The target is the DUF3387 domain-containing protein from Bacteria, shown here as a sequence that may be one domain of it.

Target: MTTQDVIEELIKLAKEMSAAKQHGVDLGLNDNEVAFYDALAANDSAVEAMGKDELKVIAAELVTEVRKSVTIDWNLREGVRAKIKVLVKRILRKHGYPPDLQDEATKTVLAQAELLCAEWADTAAH

The binder is an antibody Fv, a heavy and a light variable domain, numbered sequentially along each chain.

Starting design: VH: EVQLVESGPGLVKPSETLSLTCTVSRFTSKQFLWTWIRQPPGKGLEWIGGILLSGIDFYSSWAKSRVTISVDTSKNQFSLKLSSVTAADTAVYYCARVDLRRGRRTFAVDLWGQGTLVTVSS VL: DIQMTQSPSSLSASVGDRVTITCQSIKSSPALYVGWYQQKPGKAPKLLIYETSNLYSGVPSRFSGSGSGTDFTLTISSLQPEDFATYYCAGVNIAILLVTFGQGTKVEIK

Backbone model:
């Protein structure tokens, strides 16, 4: 790997980080909250029914509660995944997220939590 | 290097279930979506759905009622079942992966199998 | 909802020509990532461009991508005989993990 190759990789990473940070700053969200917000806001009917501000509140609560429930062991055991799934459904129901969209949103939020945990595990392993 | 190989019957009768397996040389990260894509003869690419190694699956809107994707990490395999097939399901079926890795991510379908033709015929 | 509309459906060009293919998403999203793929007859597609404009490893520099908002473009700056192929855009929404391909553009070399 040449010095030029390393520089090109660093430029690529900076572009990805900059774009993600600007979207989060525009919404007033941190990087973790943006991931959950985007999953919740993917359905236009949910944005229309809830509004952006309420979806931000849900996203912030999801980050807080999922982080409390996730262990460093990113190989989620079925029992831990089931617990997080119930937690996510409860938060969505508590805030009045449209009932007909709750199952889909729970699945996408759970997937984002698992991808974040995998990222943390890959970083910690070094 | 990771390789993907599709396997399964090349001929399926109408109304039956199309069943394919993708063998992956190794599952090295949980930051990939393992996916199925098909291409009817002379037509374009159509994404069917995908699965995370945890078992969470995602489908195109047309696939939700007819398709099940599953994964068996102990066998380095993920699979496709498409129920109630018709002639319209005749296609080359590809297994592939979507890169979701942070840091060096492409967020694209960066690796494809060779494809396998499945013909739906009486 | 990911929908990718690609145009043209086919085109003919001579070696050395500049070729432009366009793709449009129905909605702009920061979670939407667009890539371009080349497929030759009888072969699996291969990735050319990811994240709108980044050249994938091993892809010739005559290929480039651009775009913003909902509009995306693949350009071949000087068409070569080996560029005869069908080209696809695809959108990946990483928030909901859905993928959608454009309809494809067949490039024929005169």

Every structure here is a computed model, and every outcome is a predicted change in binding, not something measured at the bench.

The starting design serves as the first template, and the first variant carries a single substitution, D57W, in CDR-H2 of the heavy chain. In the template, heavy Asp57 meets the target's Lys107 twice: its backbone makes a hydrogen bond, and its acidic side chain forms a salt bridge. The substitution is predicted to be neutral, so the template stays as it is. Heavy Trp57 keeps the backbone hydrogen bond and lays its large side chain against Lys107. The salt bridge is gone, but the added packing probably makes up for it.

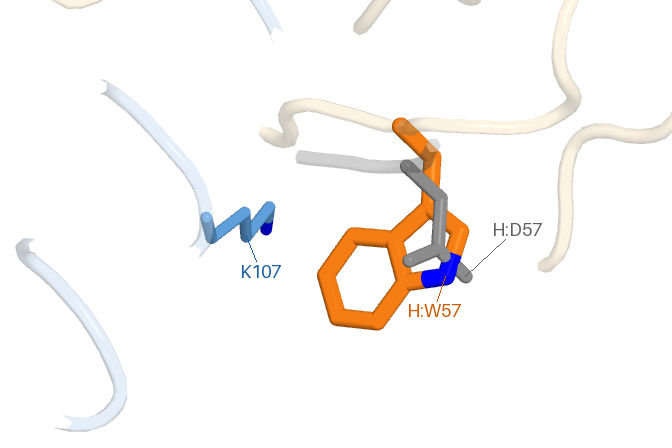
Heavy D57W beside the target's Lys107, with the old side chain in gray, the new one in orange and the target's residues in blue. Only one of the repeated predictions is pictured each time, with dashes for its possible hydrogen bonds; the text goes by what most predictions agree on, which may be fewer bonds.

The next variant turns to CDR-L2 with light S53D. Light Ser53 has no steady contact with the target in the template. This variant ranks about level with the template, which is again kept. Light Asp53 finds no steady partner either. A side chain that touches nothing before or after the change would be expected to matter little, even when it gains a charge.

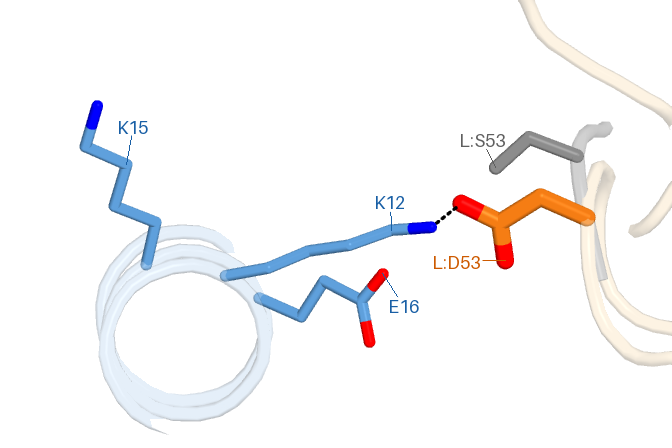
Light S53D, with the target's Lys12, Lys15 and Glu16 drawn nearby.

Two neighboring substitutions in CDR-H2 come together in the next variant, heavy I56K and heavy D57E. Heavy Ile56 is a greasy residue resting on the target's Lys107, Leu110 and Ala111, while heavy Asp57 holds Lys107 through its backbone hydrogen bond and its salt bridge. Together the two changes are predicted to impair binding, and neither is carried forward. The model does not settle on a trustworthy placement for this variant, so there are no new contacts to read. One likely problem is charge: Lys56 would bring a positive group to a spot where the target already presents Lys107. Since heavy Glu57 arrives at the same time, the loss can't be pinned on either residue.

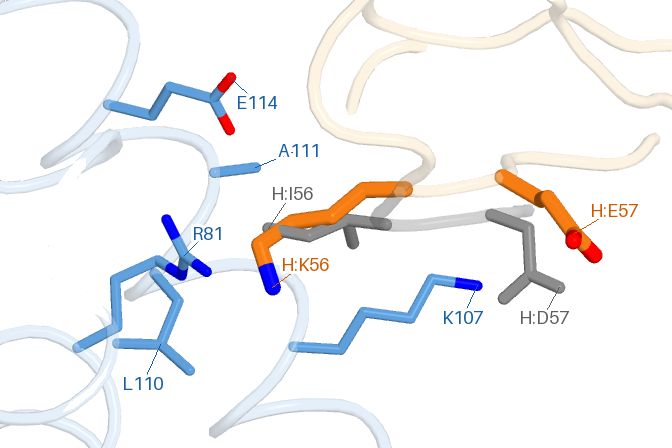
Heavy I56K and D57E, with the target's Arg81, Lys107, Leu110, Ala111 and Glu114.

The following variant combines three substitutions: K30L in CDR-H1 and S54H in CDR-H2 of the heavy chain, and A31P in CDR-L1 of the light chain. In the template, heavy Lys30 packs against the target's Asn75 and hydrogen-bonds to it, heavy Ser54 hydrogen-bonds to Glu114, and light Ala31 only grazes Asp38. The combination is predicted to be beneficial, and all three substitutions enter the template. Heavy Leu30 now packs on both Asn75 and Ala118. Heavy His54 reaches further than serine did, hydrogen-bonding to the backbone of Asn75 and packing on Asn75, Arg81 and Glu114. Light Pro31 makes slight contact with His23, and the unchanged light Tyr33 gains packing on Ala20. The larger contact area of the two heavy-chain residues may explain the gain, though nothing here separates the three contributions.

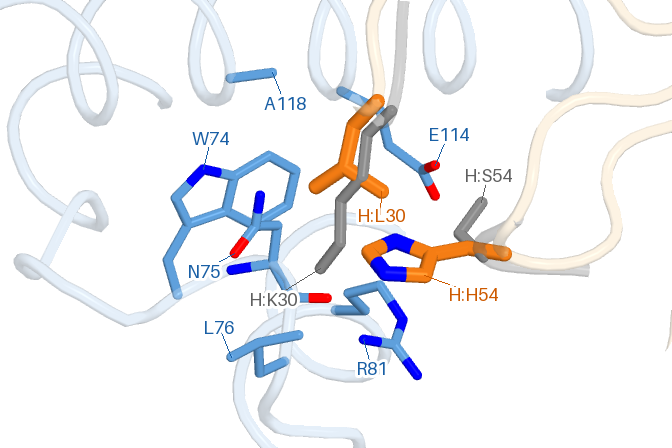
Heavy K30L and S54H, with the target's Trp74, Asn75, Leu76, Arg81, Glu114 and Ala118.

On this updated template, the next variant makes two conservative changes, F107Y in CDR-H3 of the heavy chain and I94V in CDR-L3 of the light chain. Heavy Phe107 has no steady contact with the target. Light Ile94 hydrogen-bonds to the target's Gln112 through its backbone. Computed binding goes up, and both substitutions are kept. Yet the contacts listed for these positions look the same as before: heavy Tyr107 still touches nothing steadily, and light Val94 keeps the backbone hydrogen bond, which does not depend on the side chain. The contacts don't account for the improvement, and it can't be assigned to one change or the other.

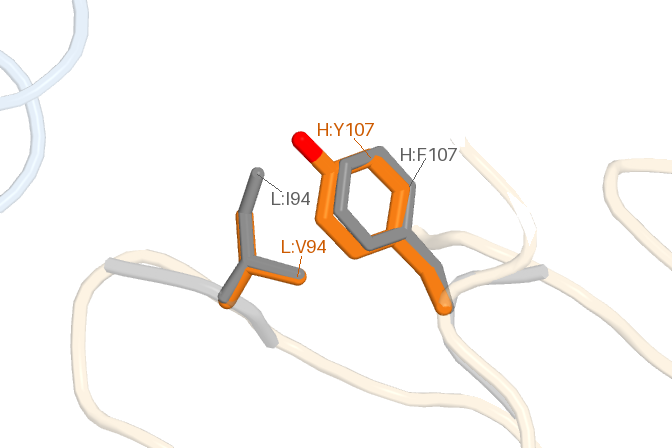
Heavy F107Y and light I94V, with no target residue close enough to be drawn.

Three heavy-chain substitutions follow: S29E in CDR-H1, with L52K and I56V in CDR-H2. Heavy Ser29 lies at the fringe, just brushing the target's Asp122. Heavy Leu52 packs on Ala111, and heavy Ile56 covers Lys107, Leu110 and Ala111. This variant ranks far lower than the template, and none of the three is retained. Heavy Glu29 makes no steady contact. Heavy Lys52 does find a partner, packing on Glu114 and forming a salt bridge with it, while the shorter heavy Val56 keeps only Lys107. Elsewhere, heavy Arg102 gains packing on Leu115 and Leu116, and light Pro31 on Asp38. Against that, heavy His54 loses its hydrogen bond to Glu114, heavy Asp57 its salt bridge with Lys107, and heavy Phe58 its packing on Ala111. The new charge pair probably doesn't repay the greasy contact lost around Ala111, though the three changes remain tangled together.

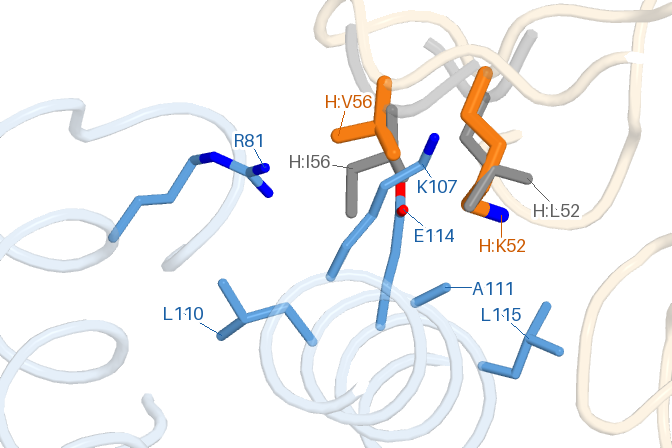
Heavy L52K and I56V, with the target's Arg81, Lys107, Leu110, Ala111, Glu114 and Leu115.

Light P31S comes next, a single change at a position already altered once. In the template, light Pro31 packs on the target's His23. Replacing it with serine is predicted to be strongly deleterious, so proline stays. The contacts alone would not suggest so large a drop. Light Ser31 makes a hydrogen bond to Asp38, and heavy Ser29 gains one to Asp122. On the other side, the packing on His23 is gone, and heavy Leu30 no longer packs on Asn75. Losing nonpolar contact may be part of the cost, but that is a tentative reading.

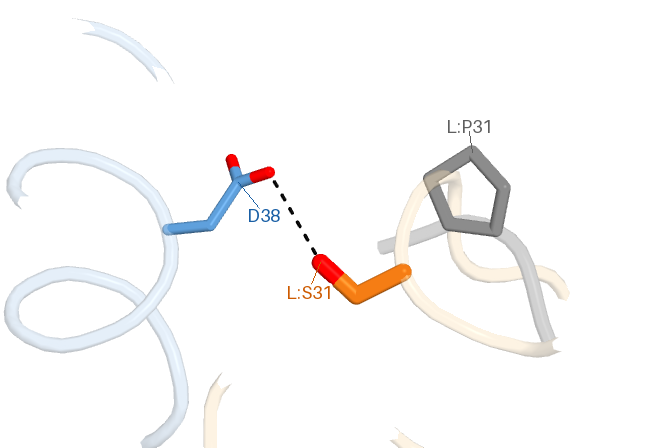
Light P31S near the target's Asp38, with the old binder laid onto the new pose.

The next variant reverses a charge in CDR-H3 with heavy R102E. Heavy Arg102 forms a salt bridge with the target's Glu119, packs on it, and hydrogen-bonds to Asn32. The substitution is computed to be highly unfavorable, and arginine is kept. No reliable placement emerges for heavy Glu102. The likely reason is simple: a negative side chain now stands where a positive one was paired with a negative target residue, so attraction gives way to repulsion. Because this is the only change, the predicted loss belongs to position 102.

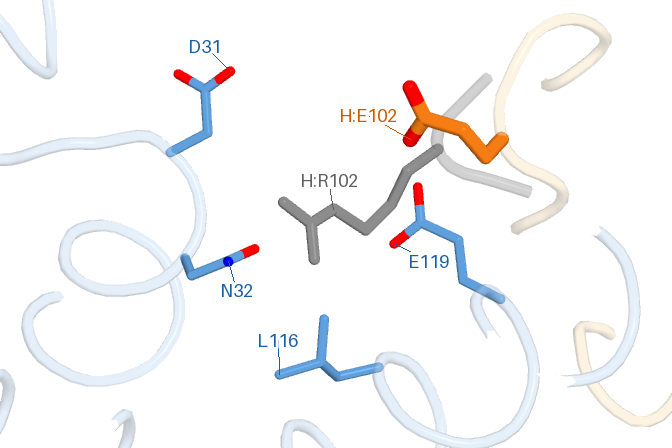
Heavy R102E, with the target's Asp31, Asn32, Leu116 and Glu119.

Back in CDR-H2, a further variant pairs heavy I56V with heavy F58K. Heavy Ile56 packs on the target's Lys107, Leu110 and Ala111, and heavy Phe58 on Lys107 and Ala111. Together these substitutions are predicted to impair binding, and the template is unchanged. Heavy Val56 retains Lys107 and Ala111 but loses Leu110. Heavy Lys58 turns to other partners, forming a salt bridge with Glu104 and both packing on and hydrogen-bonding to Thr108. Nearby, heavy Leu52 gains packing on Glu114 and light Ile96 on Ala42, while heavy His54 swaps its earlier hydrogen bond to Glu114 for one made by its backbone. As with Lys52, a new salt bridge comes with a worse prediction, perhaps because polar contacts replace nonpolar packing. Which of the two changes costs more is unknown.

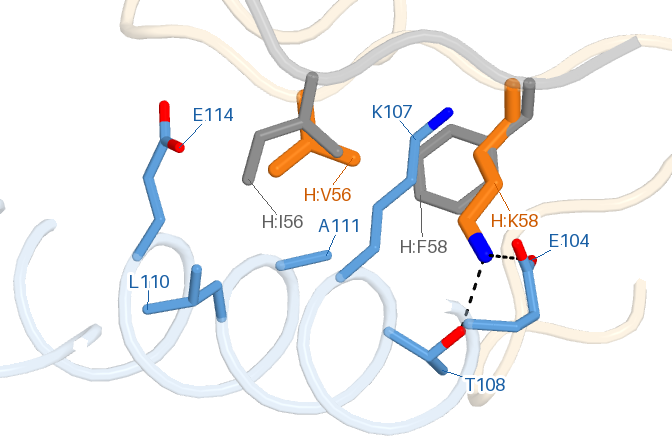
Heavy I56V and F58K, with the target's Glu104, Lys107, Thr108, Leu110, Ala111 and Glu114.

The next pair is D57S in CDR-H2 and R105H in CDR-H3, both in the heavy chain. Heavy Asp57 has its familiar backbone hydrogen bond and salt bridge with the target's Lys107, and heavy Arg105 just reaches Ala20. Computed binding goes down sharply, and both original residues remain. Heavy Ser57 keeps the backbone hydrogen bond but not the salt bridge, and heavy His105 makes no steady contact. Tryptophan at position 57 also gave up the salt bridge, without a predicted penalty, so that loss alone is a poor explanation. Serine, however, offers Lys107 neither a charge nor much bulk, which may matter. The part played by His105 is unresolved.

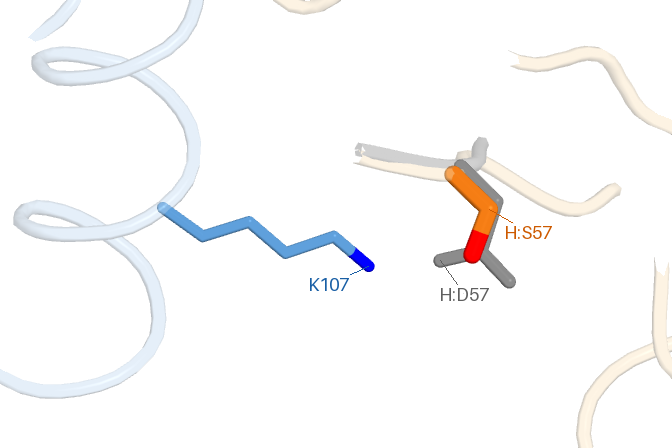
Heavy D57S beside the target's Lys107.

Light position 31 is tested again, this time with P31L. As before, the template's light Pro31 packs on the target's His23. The leucine variant ranks far below the template, and proline is kept. Light Leu31 packs on Asp38 instead of His23. Leucine is nonpolar, so the idea that serine failed only for being polar does not cover both results. What the two replacements share is the loss of proline and of its contact with His23. Proline's ring also makes it stiffer than either, which could contribute, but the contacts cannot show that.

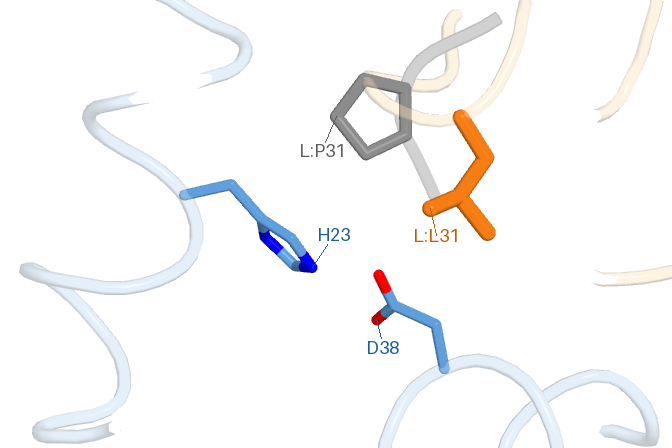
Light P31L, with the target's His23 and Asp38.

A broader variant changes three positions at once: heavy L52M in CDR-H2, heavy R102T in CDR-H3 and light I96R in CDR-L3. Heavy Leu52 packs on the target's Ala111, heavy Arg102 pairs with Glu119 and hydrogen-bonds to Asn32, and light Ile96 packs on Thr108. The set is predicted to be severely deleterious, and nothing is carried over. The model offers no dependable position for any of the new side chains. Uncharged heavy Thr102 cannot form a salt bridge with Glu119, which is a plausible share of the loss, but the other two changes may contribute as well.

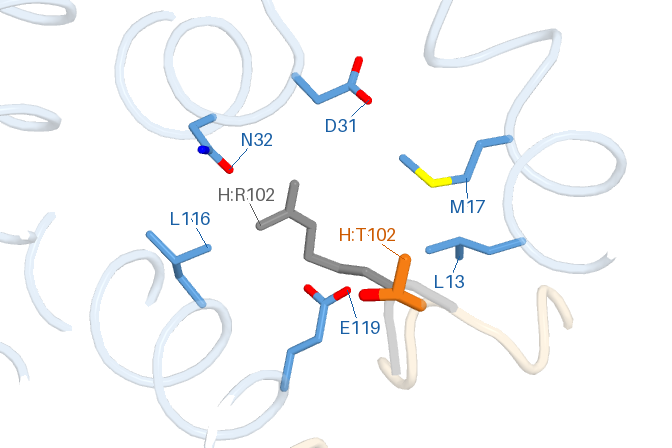
Heavy R102T, with the target's Leu13, Met17, Asp31, Asn32, Leu116 and Glu119.

Heavy R102Y puts a large aromatic residue at the same CDR-H3 position. The arginine it replaces has a salt bridge with the target's Glu119, packing on that residue, and a hydrogen bond to Asn32. The substitution is predicted to impair binding greatly, and the template keeps its arginine. Heavy Tyr102 still packs on Glu119, but the salt bridge and the hydrogen bond to Asn32 are absent. Bulk alone seems a poor substitute for positive charge next to this acidic residue.

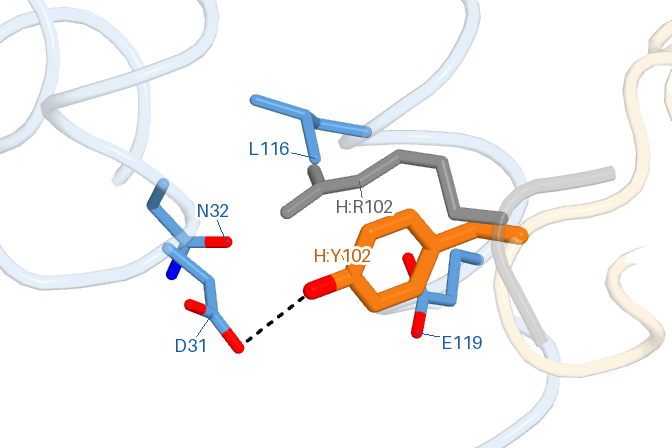
Heavy R102Y, with the target's Asp31, Asn32, Leu116 and Glu119.

One residue further along CDR-H3, the next variant carries heavy G103R. Heavy Gly103 has no steady contact with the target. The substitution is predicted to be beneficial, and heavy Arg103 joins the template. It, too, lacks any steady target contact, so the gain has no direct explanation in the interface. The change stands alone, however, so the predicted improvement can be credited to it.

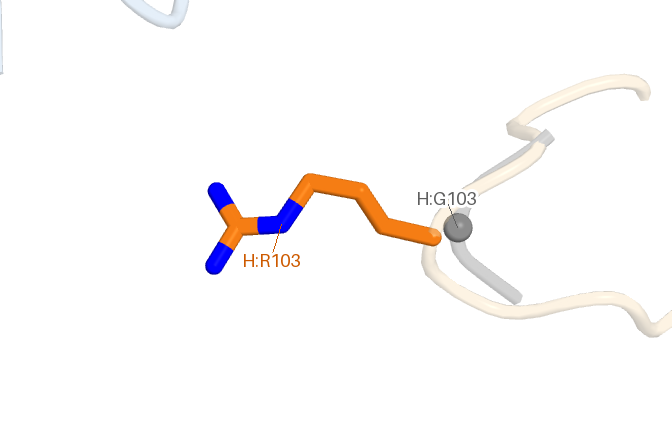
Heavy G103R, with no target residue close enough to be drawn.

Light S53N revisits CDR-L2, where light Ser53 still makes no steady contact with the target. Predicted binding is essentially unchanged, and serine remains. Light Asn53 makes no steady contact either, in keeping with the earlier aspartate at this position. Neither a neutral polar side chain nor a charged one finds a partner here.

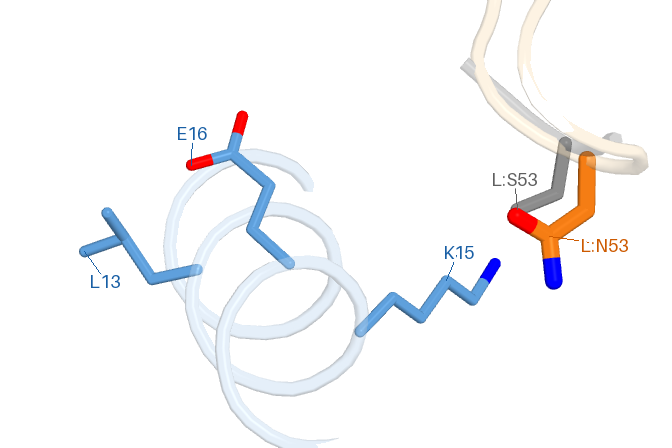
Light S53N, with the target's Leu13, Lys15 and Glu16.

The next variant joins three substitutions: heavy I56L in CDR-H2, heavy L100G in CDR-H3 and light A95D in CDR-L3. In the current template, heavy Ile56 packs on the target's Lys107, Leu110, Ala111 and Glu114, and heavy Leu100 on Leu115. Light Ala95 packs on Asp38 and hydrogen-bonds to Gln112 through its backbone. This combination is computed to be very unfavorable, and the template is retained. Its modeled placement is too uncertain to give any new contacts. Light Asp95 would set a negative charge close to the target's Asp38, a likely source of repulsion, but the shared result cannot be divided among the three.

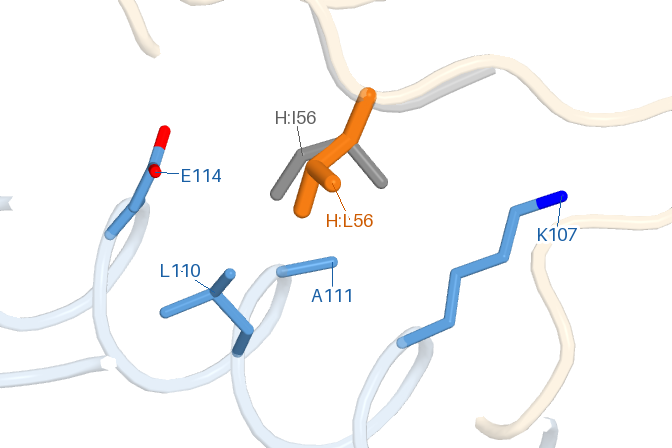
Heavy I56L, laid onto the earlier design's pose, with the target's Lys107, Leu110, Ala111 and Glu114.

Heavy R102Y now returns, on a template that includes heavy Arg103. Here heavy Arg102 has a richer set of contacts: it hydrogen-bonds to the backbone of the target's Asp31 and packs on that residue, hydrogen-bonds to Asn32, and keeps its salt bridge with Glu119. Tyrosine again ranks far lower than arginine, and the substitution is not adopted. Heavy Tyr102 hydrogen-bonds to Asp31 and packs on Asp31 and Glu119, so it is hardly idle. What it lacks is the positive charge to pair with Glu119, and the hydrogen bond to Asn32 is lost too.

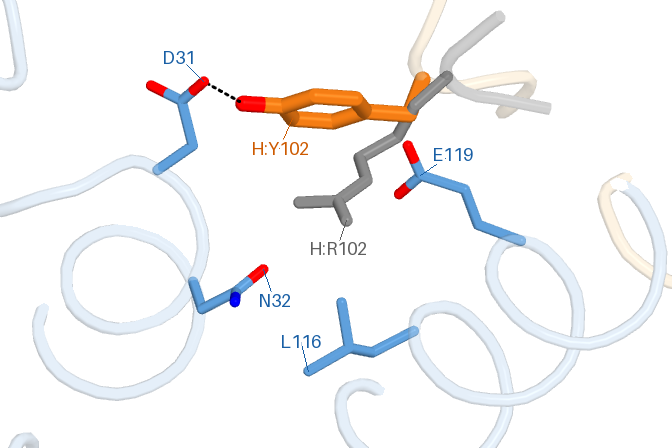
Heavy R102Y in the template with Arg103, with the target's Asp31, Asn32, Leu116 and Glu119.

The best design is therefore the template carrying heavy K30L, S54H, G103R and F107Y with light A31P and I94V. It is predicted to bind far better than the starting design, although confidence in its modeled interface is only moderate.

Final design: VH: EVQLVESGPGLVKPSETLSLTCTVSRFTSLQFLWTWIRQPPGKGLEWIGGILLHGIDFYSSWAKSRVTISVDTSKNQFSLKLSSVTAADTAVYYCARVDLRRRRRTYAVDLWGQGTLVTVSS VL: DIQMTQSPSSLSASVGDRVTITCQSIKSSPPLYVGWYQQKPGKAPKLLIYETSNLYSGVPSRFSGSGSGTDFTLTISSLQPEDFATYYCAGVNVAILLVTFGQGTKVEIK

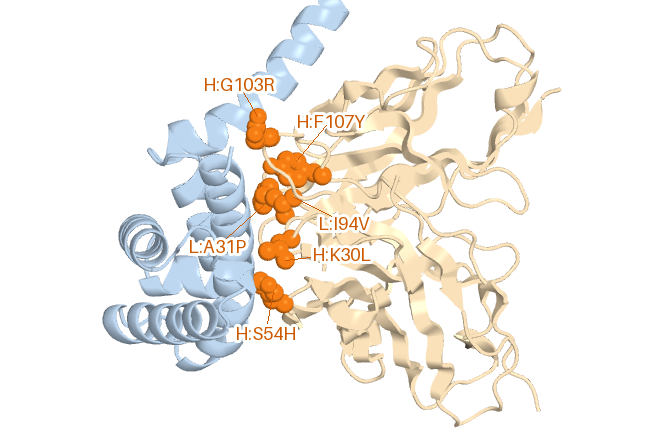
The whole final complex, with the target in pale blue, the binder in pale orange, and the side chains that differ from the start as orange spheres.

Taken together, the predictions favor a binder that matches a mixed surface, with acidic residues at one end and a nonpolar patch beside a lysine at the other. The clearest requirement is arginine at heavy position 102, facing the target's Glu119, Asp31 and Asn32. Glutamate and tyrosine each fail there as single changes, tyrosine on two templates, and threonine fails in company. Negative or uncharged side chains are best avoided at that position.

Against the target's Ala111, Leu110 and Leu115, the predictions favor nonpolar side chains: heavy Leu52, Ile56, Phe58 and Leu100. Lysine at 52, 56 or 58 appears only in variants that rank lower, even where it gains a salt bridge. Valine and leucine at 56 do no better, but every change at these four positions came with others, so the preference is probable rather than proven. Heavy position 57, next to the target's Lys107, accepts aspartate or tryptophan about equally. Serine and glutamate there appear only in losing combinations.

At the edges, heavy Leu30 and His54 cover Asn75 and its neighbors, and they came in together with light Pro31. That proline should be left alone, since serine and leucine are both predicted to cost a great deal. In CDR-L3, small or nonpolar residues suit positions 94 to 96, where the backbones of Val94 and Ala95 hydrogen-bond to Gln112. Charged residues at 95 and 96 appear only in failing combinations. Light position 53 seems free to vary among serine, aspartate and asparagine. Finally, heavy Arg103 is favored without touching the target, a reminder that contacts do not explain every predicted gain.